# Mutating a minibinder against a DUF177 protein

The target is a bacterial DUF177 domain-containing protein. Its binding site spans helices, strands and loops, mixing hydrophobic and charged side chains.

Target sequence: MTDLKFNLAQLLREEMGSRRDYEFTEQALPLDEQLMLREVRGTVRFTRTASGVWANAKAQGVVRIMCVRSLEEFDYPVEVAFADQFHAVVDIFTGGGLPQPTEDDPFLLNELHMADIGEALREYTLLALPLNPVSPAYRDQPVSYTVQSEGLEDDDEVMEVAPERSAEQDGGEPDVQALKAWAERHNRRSGRS

The 63-residue, two-helix starting binder: MSRRGRRLRLDLRASYFKAQRKILESAGKSAEEVWEIVKEDMAEFMRLVEEWLEQKEEERRRQ

The predicted pose of the binder on its target:
Amino acid sequence: MTDLKFNLAQLLREEMGSRRDYEFTEQALPLDEQLMLREVRGTVRFTRTASGVWANAKAQGVVRIMCVRSLEEFDYPVEVAFADQFHAVVDIFTGGGLPQPTEDDPFLLNELHMADIGEALREYTLLALPLNPVSPAYRDQPVSYTVQSEGLEDDDEVMEVAPERSAEQDGGEPDVQALKAWAERHNRRSGRS
Amino acid sequence: MSRRGRRLRLDLRASYFKAQRKILESAGKSAEEVWEIVKEDMAEFMRLVEEWLEQKEEERRRQ
């Protein structure tokens, strides 16, 4: 089965700490309007908790992205690991509604006790992609071609200037600070109205 | 505790990539033409940056 949805009804009937392990493959998982994670392979372990299940997953795949230096597309290999709670919304034994979780923006099982790993994988993959992709042929220094989701949940890394800037890309560099500076330069140069 | 942490980070990255792609697809256009294409996306990106910085500063003061 290449579906990224898993029926956990039987697991929910078991004692806390019970688990299920699944392997999955998917030819393509849309990430946004432009990007797609292809050749997806991964594993997920679901562990029964008091309020649902804990999902511990890892996956790998490839994203076709544009090198900001050469303007050519290239395949970027991605490895993603994540762990998150999926809360039950219906009691498996009574069929009654369960309390709303207290967390903000939680993942939920559906009314049929299905977990949708695709939704979580999409989000964690997007967070793992480099801001300024550079293909191997144009890199100034040796860096991994795989973006690691090694539990870097500190938002500071998202807001930093892109790490792949080089002196030869400064005049058109698309990182956050260069994008802002580029936009400000154009604004000053344009003949307004 | 944080109600918007992961969502805000995703929104920031999406707005950045949207602006970046428009710039990259505008190769050969003048700087003025490119600015007209991306100025609204850049404004939205900057708004999200300000929101994120405010959230990080508030979190730091609560410690």
């Amino acid at each position: 089965m290449t579906d990224l949805k898993f029926n956990l009804a039987q697991l929910l009937r078991e004692e806390m700490g019970s688990r299920r392990d699944y392997e999955f493959t998917e030819q393509a998982l849309p990430l946004d309007e432009q990007l797609m994670l292809r050749e997806v392979r991964g594993t997920v372990r679901f562990t029964r908790t008091a309020s649902g299940v804990w999902a511990n997953a890892k996956a790998q795949g490839v994203v076709r992205i544009m090198c900001v230096r050469s303007l050519e597309e290239f395949d970027y290999p991605v490895e993603v690991a994540f762990a998150d709670q999926f809360h039950a919304v219906v009691d498996i034994f009574t069929g009654g509604g369960l309390p709303q979780p207290t967390e903000d923006d939680p993942f939920l099982l559906n009314e049929l006790h299905m977990a949708d790993i695709g939704e979580a994988l999409r989000e964690y993959t997007l967070l793992a992609l480099p801001l300024n992709p550079v293909s191997p042929a144009y890199r100034d220094q040796p860096v991994s071609y795989t973006v690691q989701s090694e539990g870097l949940e500190d938002d500071d890394e998202v807001m930093e200037v892109a790490p792949e800037r080089s002196a030869e890309q400064d005049g058109g560099e698309p990182d956050v600070q260069a994008l802002k500076a580029w936009a400000e330069r154009h604004n000053r140069r344009s003949g307004r109205s | 505790m944080s109600r918007r942490g992961r969502r805000l980070r995703l929104d920031l990255r999406a707005s950045y990539f949207k602006a970046q792609r428009k710039i990259l697809e505008s190769a050969g256009k003048s700087a003025e033409e490119v600015w007209e294409i991306v100025k609204e996306d850049m404004a939205e990106f900057m708004r999200l940056v300000e929101e994120w910085l405010e959230q990080k500063e508030e979190e730091r003061r609560r410690q």

All structures and binding outcomes here are computer predictions, not measurements. Each mutant is built on and compared with the incumbent, the best design so far.

## R4Y+R13Y

Q: In binder helix 1, Arg4 grazes target Asp104, while Arg13 hydrogen-bonds to the target backbone at Leu126 and Leu129. Is R4Y+R13Y predicted to be a better, worse or equivalent binder?

A: Far worse, with no reliable pose. Tyrosine probably cannot reproduce arginine's backbone bonds, though either mutation could contribute.

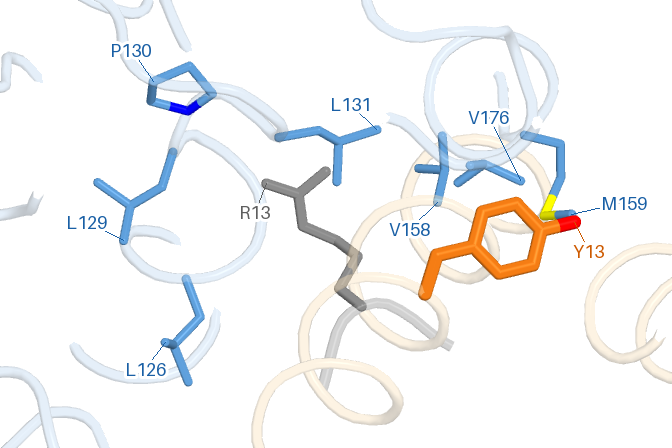
R13Y near target Leu126 and Leu129, with the old side chain gray, the new one orange and target residues blue. Only one of the repeated predictions is pictured each time, with dashes for its possible hydrogen bonds; the text counts only contacts that most of the models share.

## R13I

Q: Binder Arg13 also rests against target Leu127. Does R13I undermine the incumbent's predicted binding?

A: Yes, severely, and the binder cannot be placed with confidence. Isoleucine's side chain donates no hydrogen bonds, a likely cause.

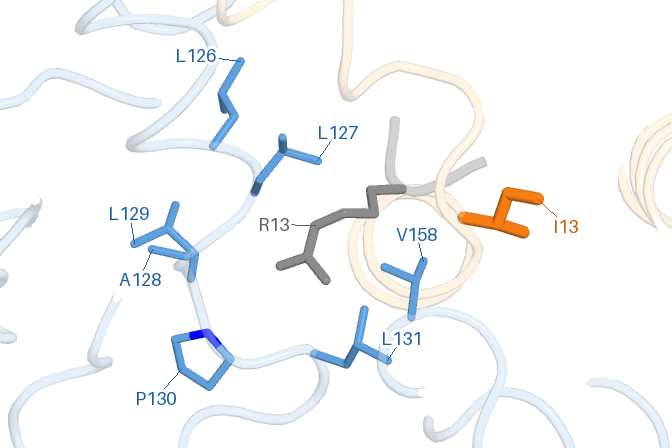
R13I beside target Leu126, Leu127 and Leu129.

## L10K

Q: Leu10, in binder helix 1, lies against Glu123, Leu126 and Leu127 on a target helix. How does L10K change modelled binding?

A: It erodes binding sharply, leaving no dependable pose. Burying a charge beside two leucines probably costs more than Glu123 can repay.

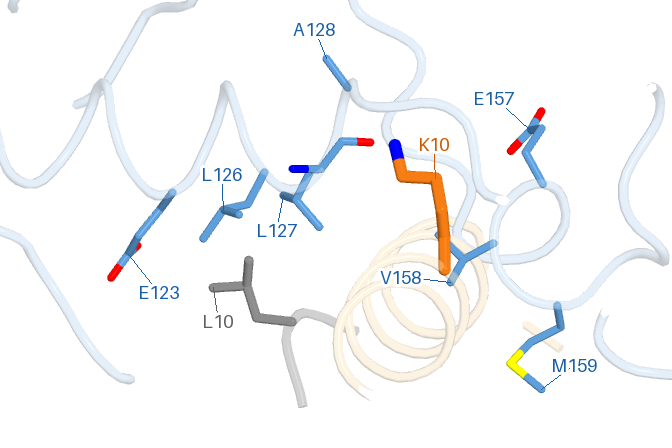
L10K beside target Glu123, Leu126 and Leu127.

## Y16L+K56E

Q: Binder Tyr16, in helix 1, touches target Leu131 and Leu179 and hydrogen-bonds to Asn132; binder Lys56, in helix 2, has no steady partner. Would Y16L+K56E be preferred over the incumbent?

A: No, the incumbent is predicted to bind better, and the mutant's pose is uncertain. Losing the ring is the likelier cause, though the mutations are not separated here.

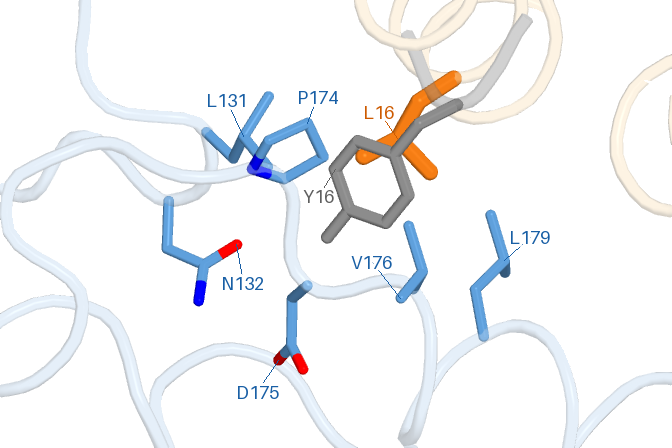
Y16L near target Leu131, Asn132 and Leu179.

## R6S+A27L

Q: Binder Arg6, in helix 1, forms a salt bridge with target Glu123 and touches Tyr124 and Leu127; Ala27, in the binder's loop, brushes target Leu71. What does R6S+A27L do to predicted affinity?

A: It lowers it greatly, and no convincing pose emerges. Serine presumably lacks the reach and charge to replace arginine, although A27L may share the blame.

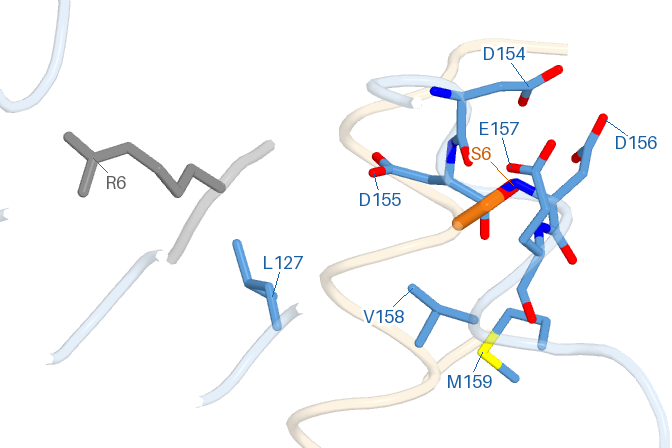
R6S near target Leu127, Asp155 and Glu157.

## R13Q

Q: Binder Arg13 donates hydrogen bonds where a target helix gives way to a loop. Does R13Q reduce predicted binding?

A: Yes, it reduces it, and the pose is unresolved. Glutamine is also a donor, but is perhaps too short, or lacks the charge, to do the same job.

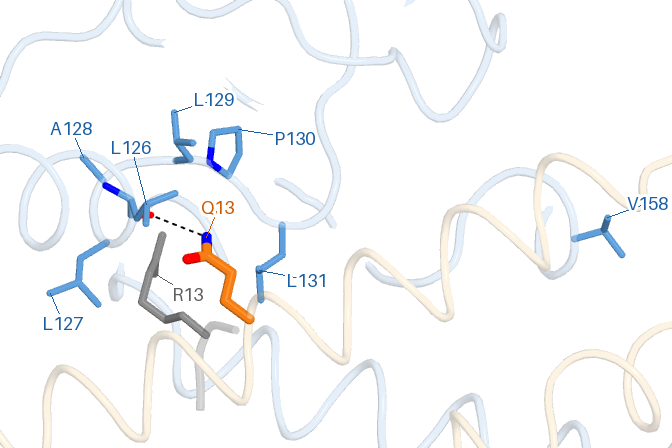
R13Q beside target Leu126, Leu127 and Leu129.

## A19V+W52Y

Q: Neither Ala19 in binder helix 1 nor Trp52 in helix 2 keeps a steady target contact. Evaluate A19V+W52Y: better, worse or equivalent?

A: A better predicted binder, and the new incumbent. Val19 meets target Trp182, while Tyr52 touches target Val176 and hydrogen-bonds to Glu173. The added hydrophobic bulk, the new hydroxyl or both may explain the gain.

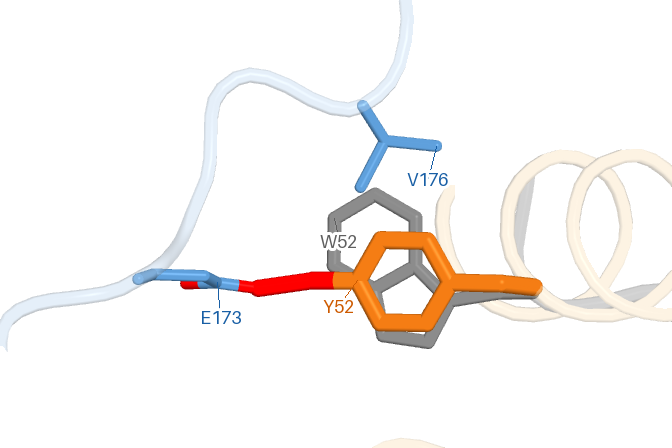
W52Y beside target Glu173 and Val176.

## R13L

Q: Binder Arg13 keeps its backbone bonds and now touches target Leu131 as well as Leu127. Does R13L undermine what the incumbent does well?

A: Yes, predicted binding falls steeply, with no trustworthy pose. Even among leucines, hydrophobic contact apparently cannot replace arginine's bonds in this design.

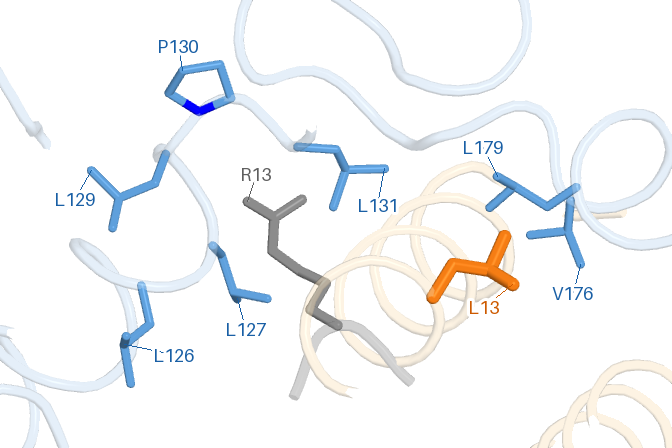
R13L among target Leu126, Leu127, Leu129 and Leu131.

## M42W+F45E

Q: In binder helix 2, Met42 and Phe45 both press against target Trp182 and Ala183, and Phe45 also reaches target Leu179. How does M42W+F45E change binding?

A: It greatly erodes predicted binding. The pose shifts, Trp42 retains only target Ala183, and Glu45 has no steady contact. A carboxylate probably suits this hydrophobic face poorly, and tryptophan may crowd it.

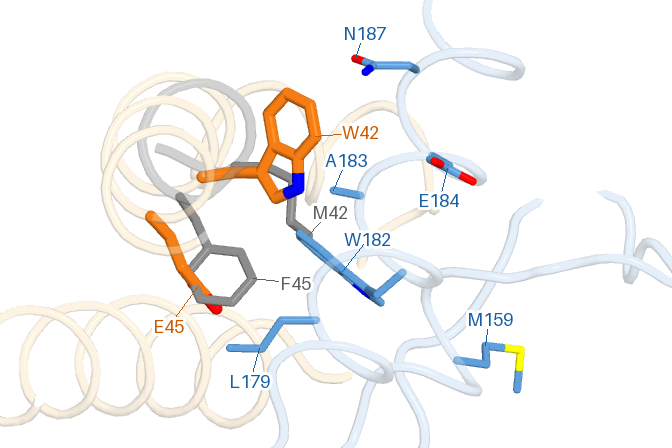
M42W+F45E near target Leu179, Trp182 and Ala183.

## R9L+A31F

Q: Binder Arg9, in helix 1, touches target Leu127 and Glu173; binder Ala31, in helix 2, touches target Glu157 and Val158. Would R9L+A31F be preferred for engaging the target?

A: Yes, it is predicted to bind far better and becomes the incumbent. Leu9 keeps both partners and adds target Pro174, while Phe31 spans target Glu157, Met159, His186, Arg189 and Ser190. The ring plausibly fills space between a loop and a helix, but neither mutation is tested alone.

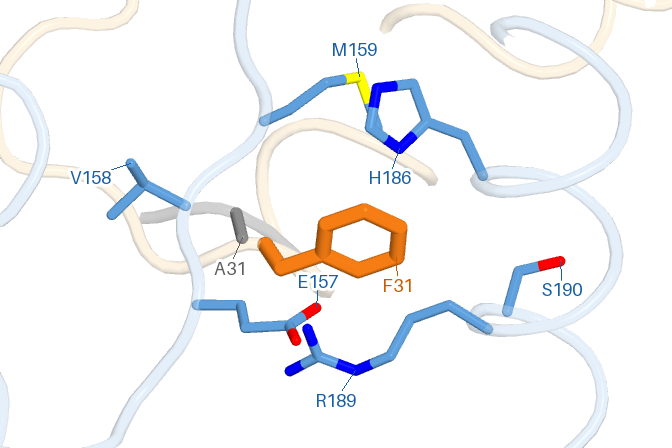
A31F among target Glu157, Met159, His186, Arg189 and Ser190.

## R13A+F45Y

Q: Binder Arg13 bonds to the target backbone, and binder Phe45 sits on target Leu179, Trp182 and Ala183. What does R13A+F45Y do to expected affinity?

A: It lowers it sharply, leaving the pose in doubt. Lost hydrogen bonds and a hydroxyl in a nonpolar patch could both contribute.

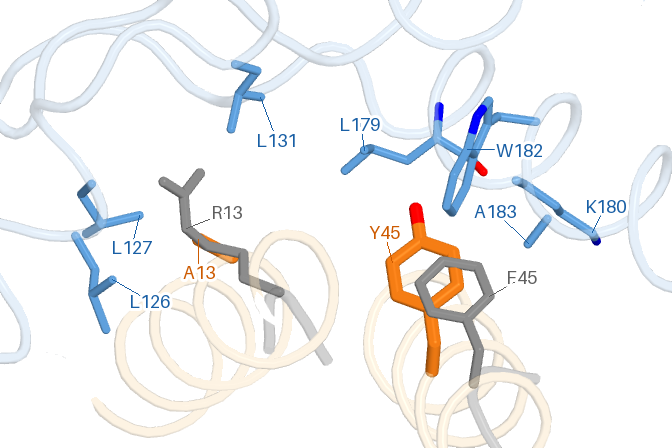
R13A+F45Y with target Leu126, Leu131, Leu179 and Trp182.

## L24K

Q: Leu24, late in binder helix 1, nestles against target Val68, Leu71 and Val161. Does L24K reduce predicted binding?

A: Yes, greatly. Lys24 touches target Leu71 and Tyr145 but loses both valines, suggesting that this hydrophobic cluster accommodates a charge poorly.

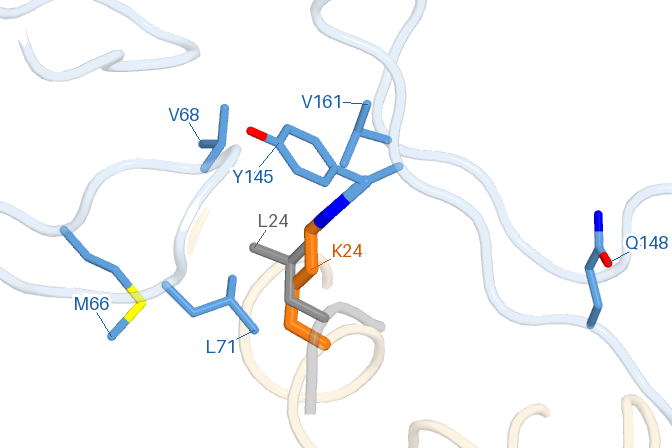
L24K near target Val68, Leu71, Tyr145 and Val161.

## Y16I+M42R

Q: Binder Tyr16 touches target Leu131, Ala162 and Trp182, hydrogen-bonding to Asn132 and the Ala162 backbone; binder Met42 lies on target Trp182 and Ala183. Is Y16I+M42R better, worse or equivalent?

A: A far worse predicted binder. Ile16 keeps only its packing against target Leu131 and Ala162, and Arg42 has no lasting partner. Both positions release target Trp182, which may explain the drop.

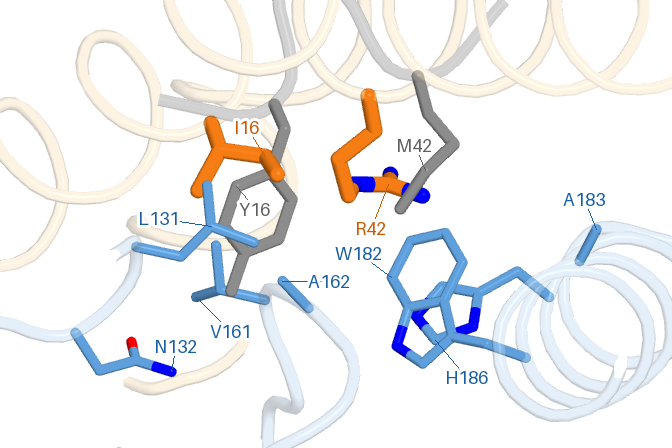
Y16I+M42R near target Leu131, Ala162, Trp182 and Ala183.

## F17W+S30L

Q: Phe17, in binder helix 1, contacts target Leu131; Ser30, in the binder's loop, skims target Leu152. Does F17W+S30L undermine the incumbent's modelled binding?

A: Yes, badly. Trp17 touches target Leu126, Leu129 and Leu131 and bonds to the backbone of Pro130 and Leu131, while binder Leu30 holds nothing steadily. The pose shifts, costing binder Leu9 and Arg13 contacts, so the larger ring may gain locally while displacing its neighbours. S30L cannot be ruled out.

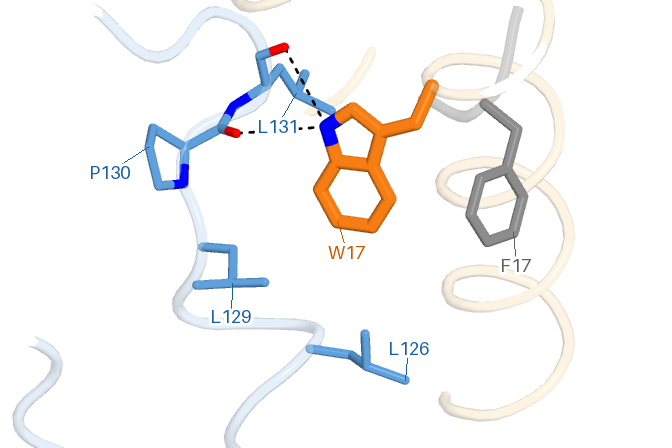
F17W beside target Leu126, Leu129, Pro130 and Leu131.

## F45Y

Q: Binder Phe45 faces target Leu179, Trp182 and Ala183. How does F45Y alone change predicted binding?

A: It erodes it. Tyr45 keeps the same partners, so its contacts do not explain the loss, though burying a hydroxyl might. The larger fall with R13A+F45Y suggests that R13A adds its own penalty.

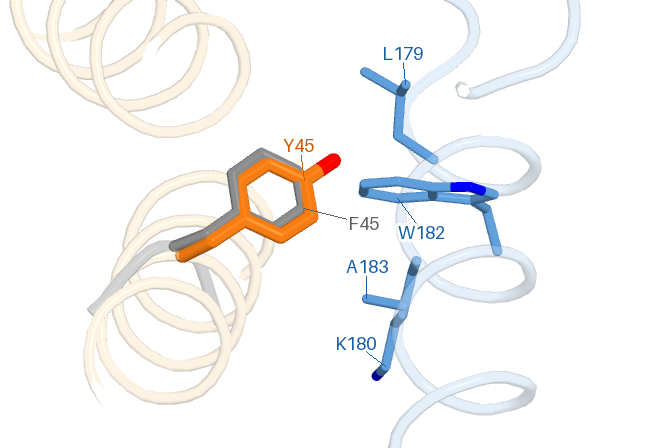
F45Y against target Leu179, Trp182 and Ala183.

## Y16L

Q: Binder Tyr16 links target Leu131, Asn132, Ala162 and Trp182. Would Y16L alone be preferred over the incumbent?

A: No, the incumbent is expected to bind far better. Leu16 touches target Leu131, Leu179 and Trp182 but makes no hydrogen bonds. An aliphatic side chain probably cannot match tyrosine's broad ring and polar tip.

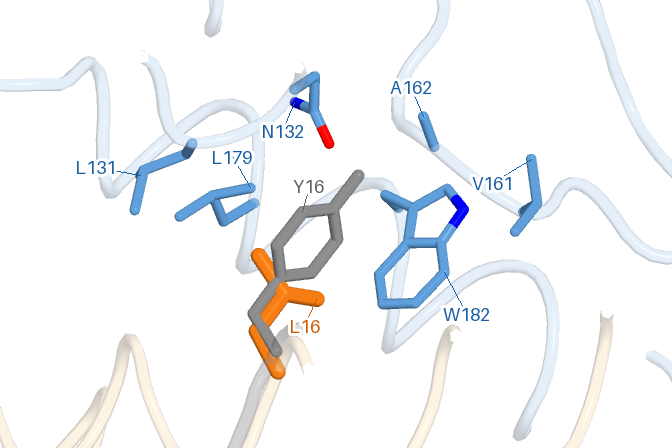
Y16L near target Leu131, Asn132, Ala162 and Trp182.

## L10A

Q: Binder Leu10 still rests on target Glu123, Leu126 and Leu127. What does L10A do to predicted affinity?

A: It raises it greatly, making this mutant the incumbent. Ala10 keeps target Glu123 and Leu126, and binder Arg4 gains contacts with target Asp104 and Asp105, although binder Tyr16 loses its bond to target Asn132. A smaller side chain may let helix 1 settle more comfortably.

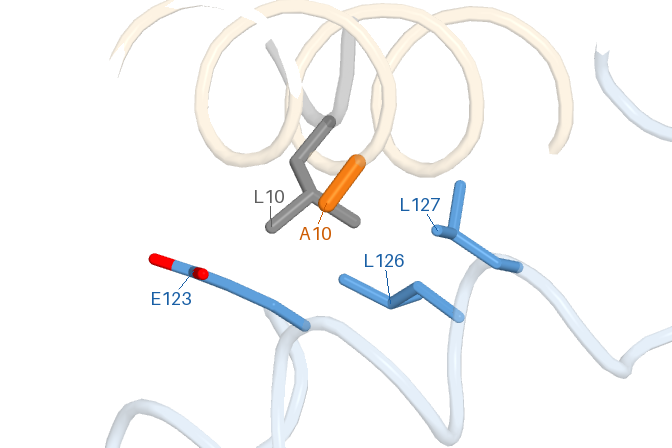
L10A beside target Glu123, Leu126 and Leu127.

## R13S+I23S

Q: In binder helix 1, Arg13 retains its backbone bonds, and Ile23 touches target Met159 and Val161. Does R13S+I23S reduce binding?

A: No, predicted binding roughly holds, and the incumbent stays. Both serines only graze the target, while binder Leu9 regains target Glu173 and binder Tyr16 regains target Asn132. The contacts do not fully explain this tolerance; perhaps Arg13 matters less once Ala10 is present.

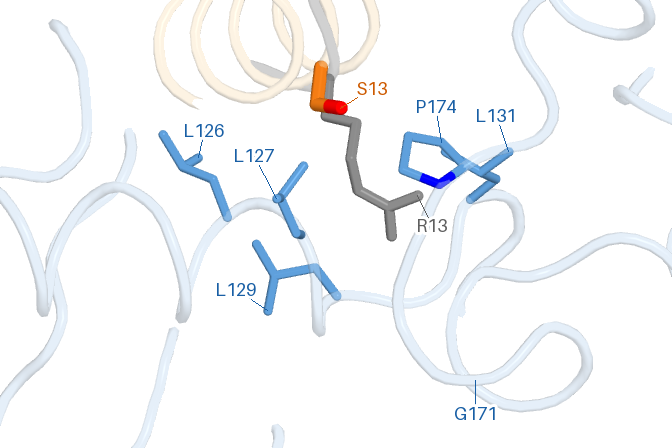
R13S near target Leu126, Leu127 and Pro174.

## What this target wants from a binder

The best design carries R9L+L10A+A19V+A31F+W52Y and is predicted to bind far better than the start, with a confidently modelled interface.

Its sequence: MSRRGRRLLADLRASYFKVQRKILESAGKSFEEVWEIVKEDMAEFMRLVEEYLEQKEEERRRQ

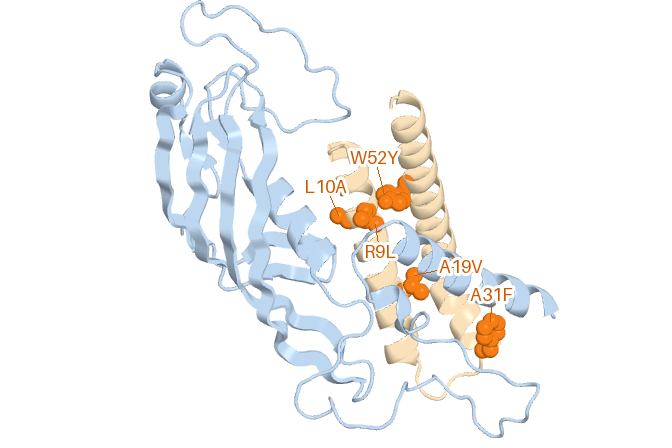
The final complex, with the target pale blue, the binder pale orange and side chains that differ from the start as orange spheres.

On binder helix 1, the predictions favor a small residue at 10, tyrosine at 16, phenylalanine at 17 and a hydrophobic residue at 24. Arginines at 3, 6 and 7 complement the target's acidic Asp84, Asp105 and Glu123. Binder Arg13 is preferred in every comparison with Leu10 present, though serine is tolerated alongside Ala10 and Ser23.

On binder helix 2, they favor Phe31, Met42, Phe45 and Tyr52, large side chains lining the target's helical stretch from Glu173 to Ser190. Support for Phe31 is shared with binder Leu9, that for Tyr52 with binder Val19, and the cases for Phe17 and Met42 also rest on paired mutations.

The predictions argue against charges at binder positions 10 and 24, and probably 42 and 45, as well as an aliphatic residue at 16 or a hydroxyl at 45. They appear to reward added bulk only where the target has room for it.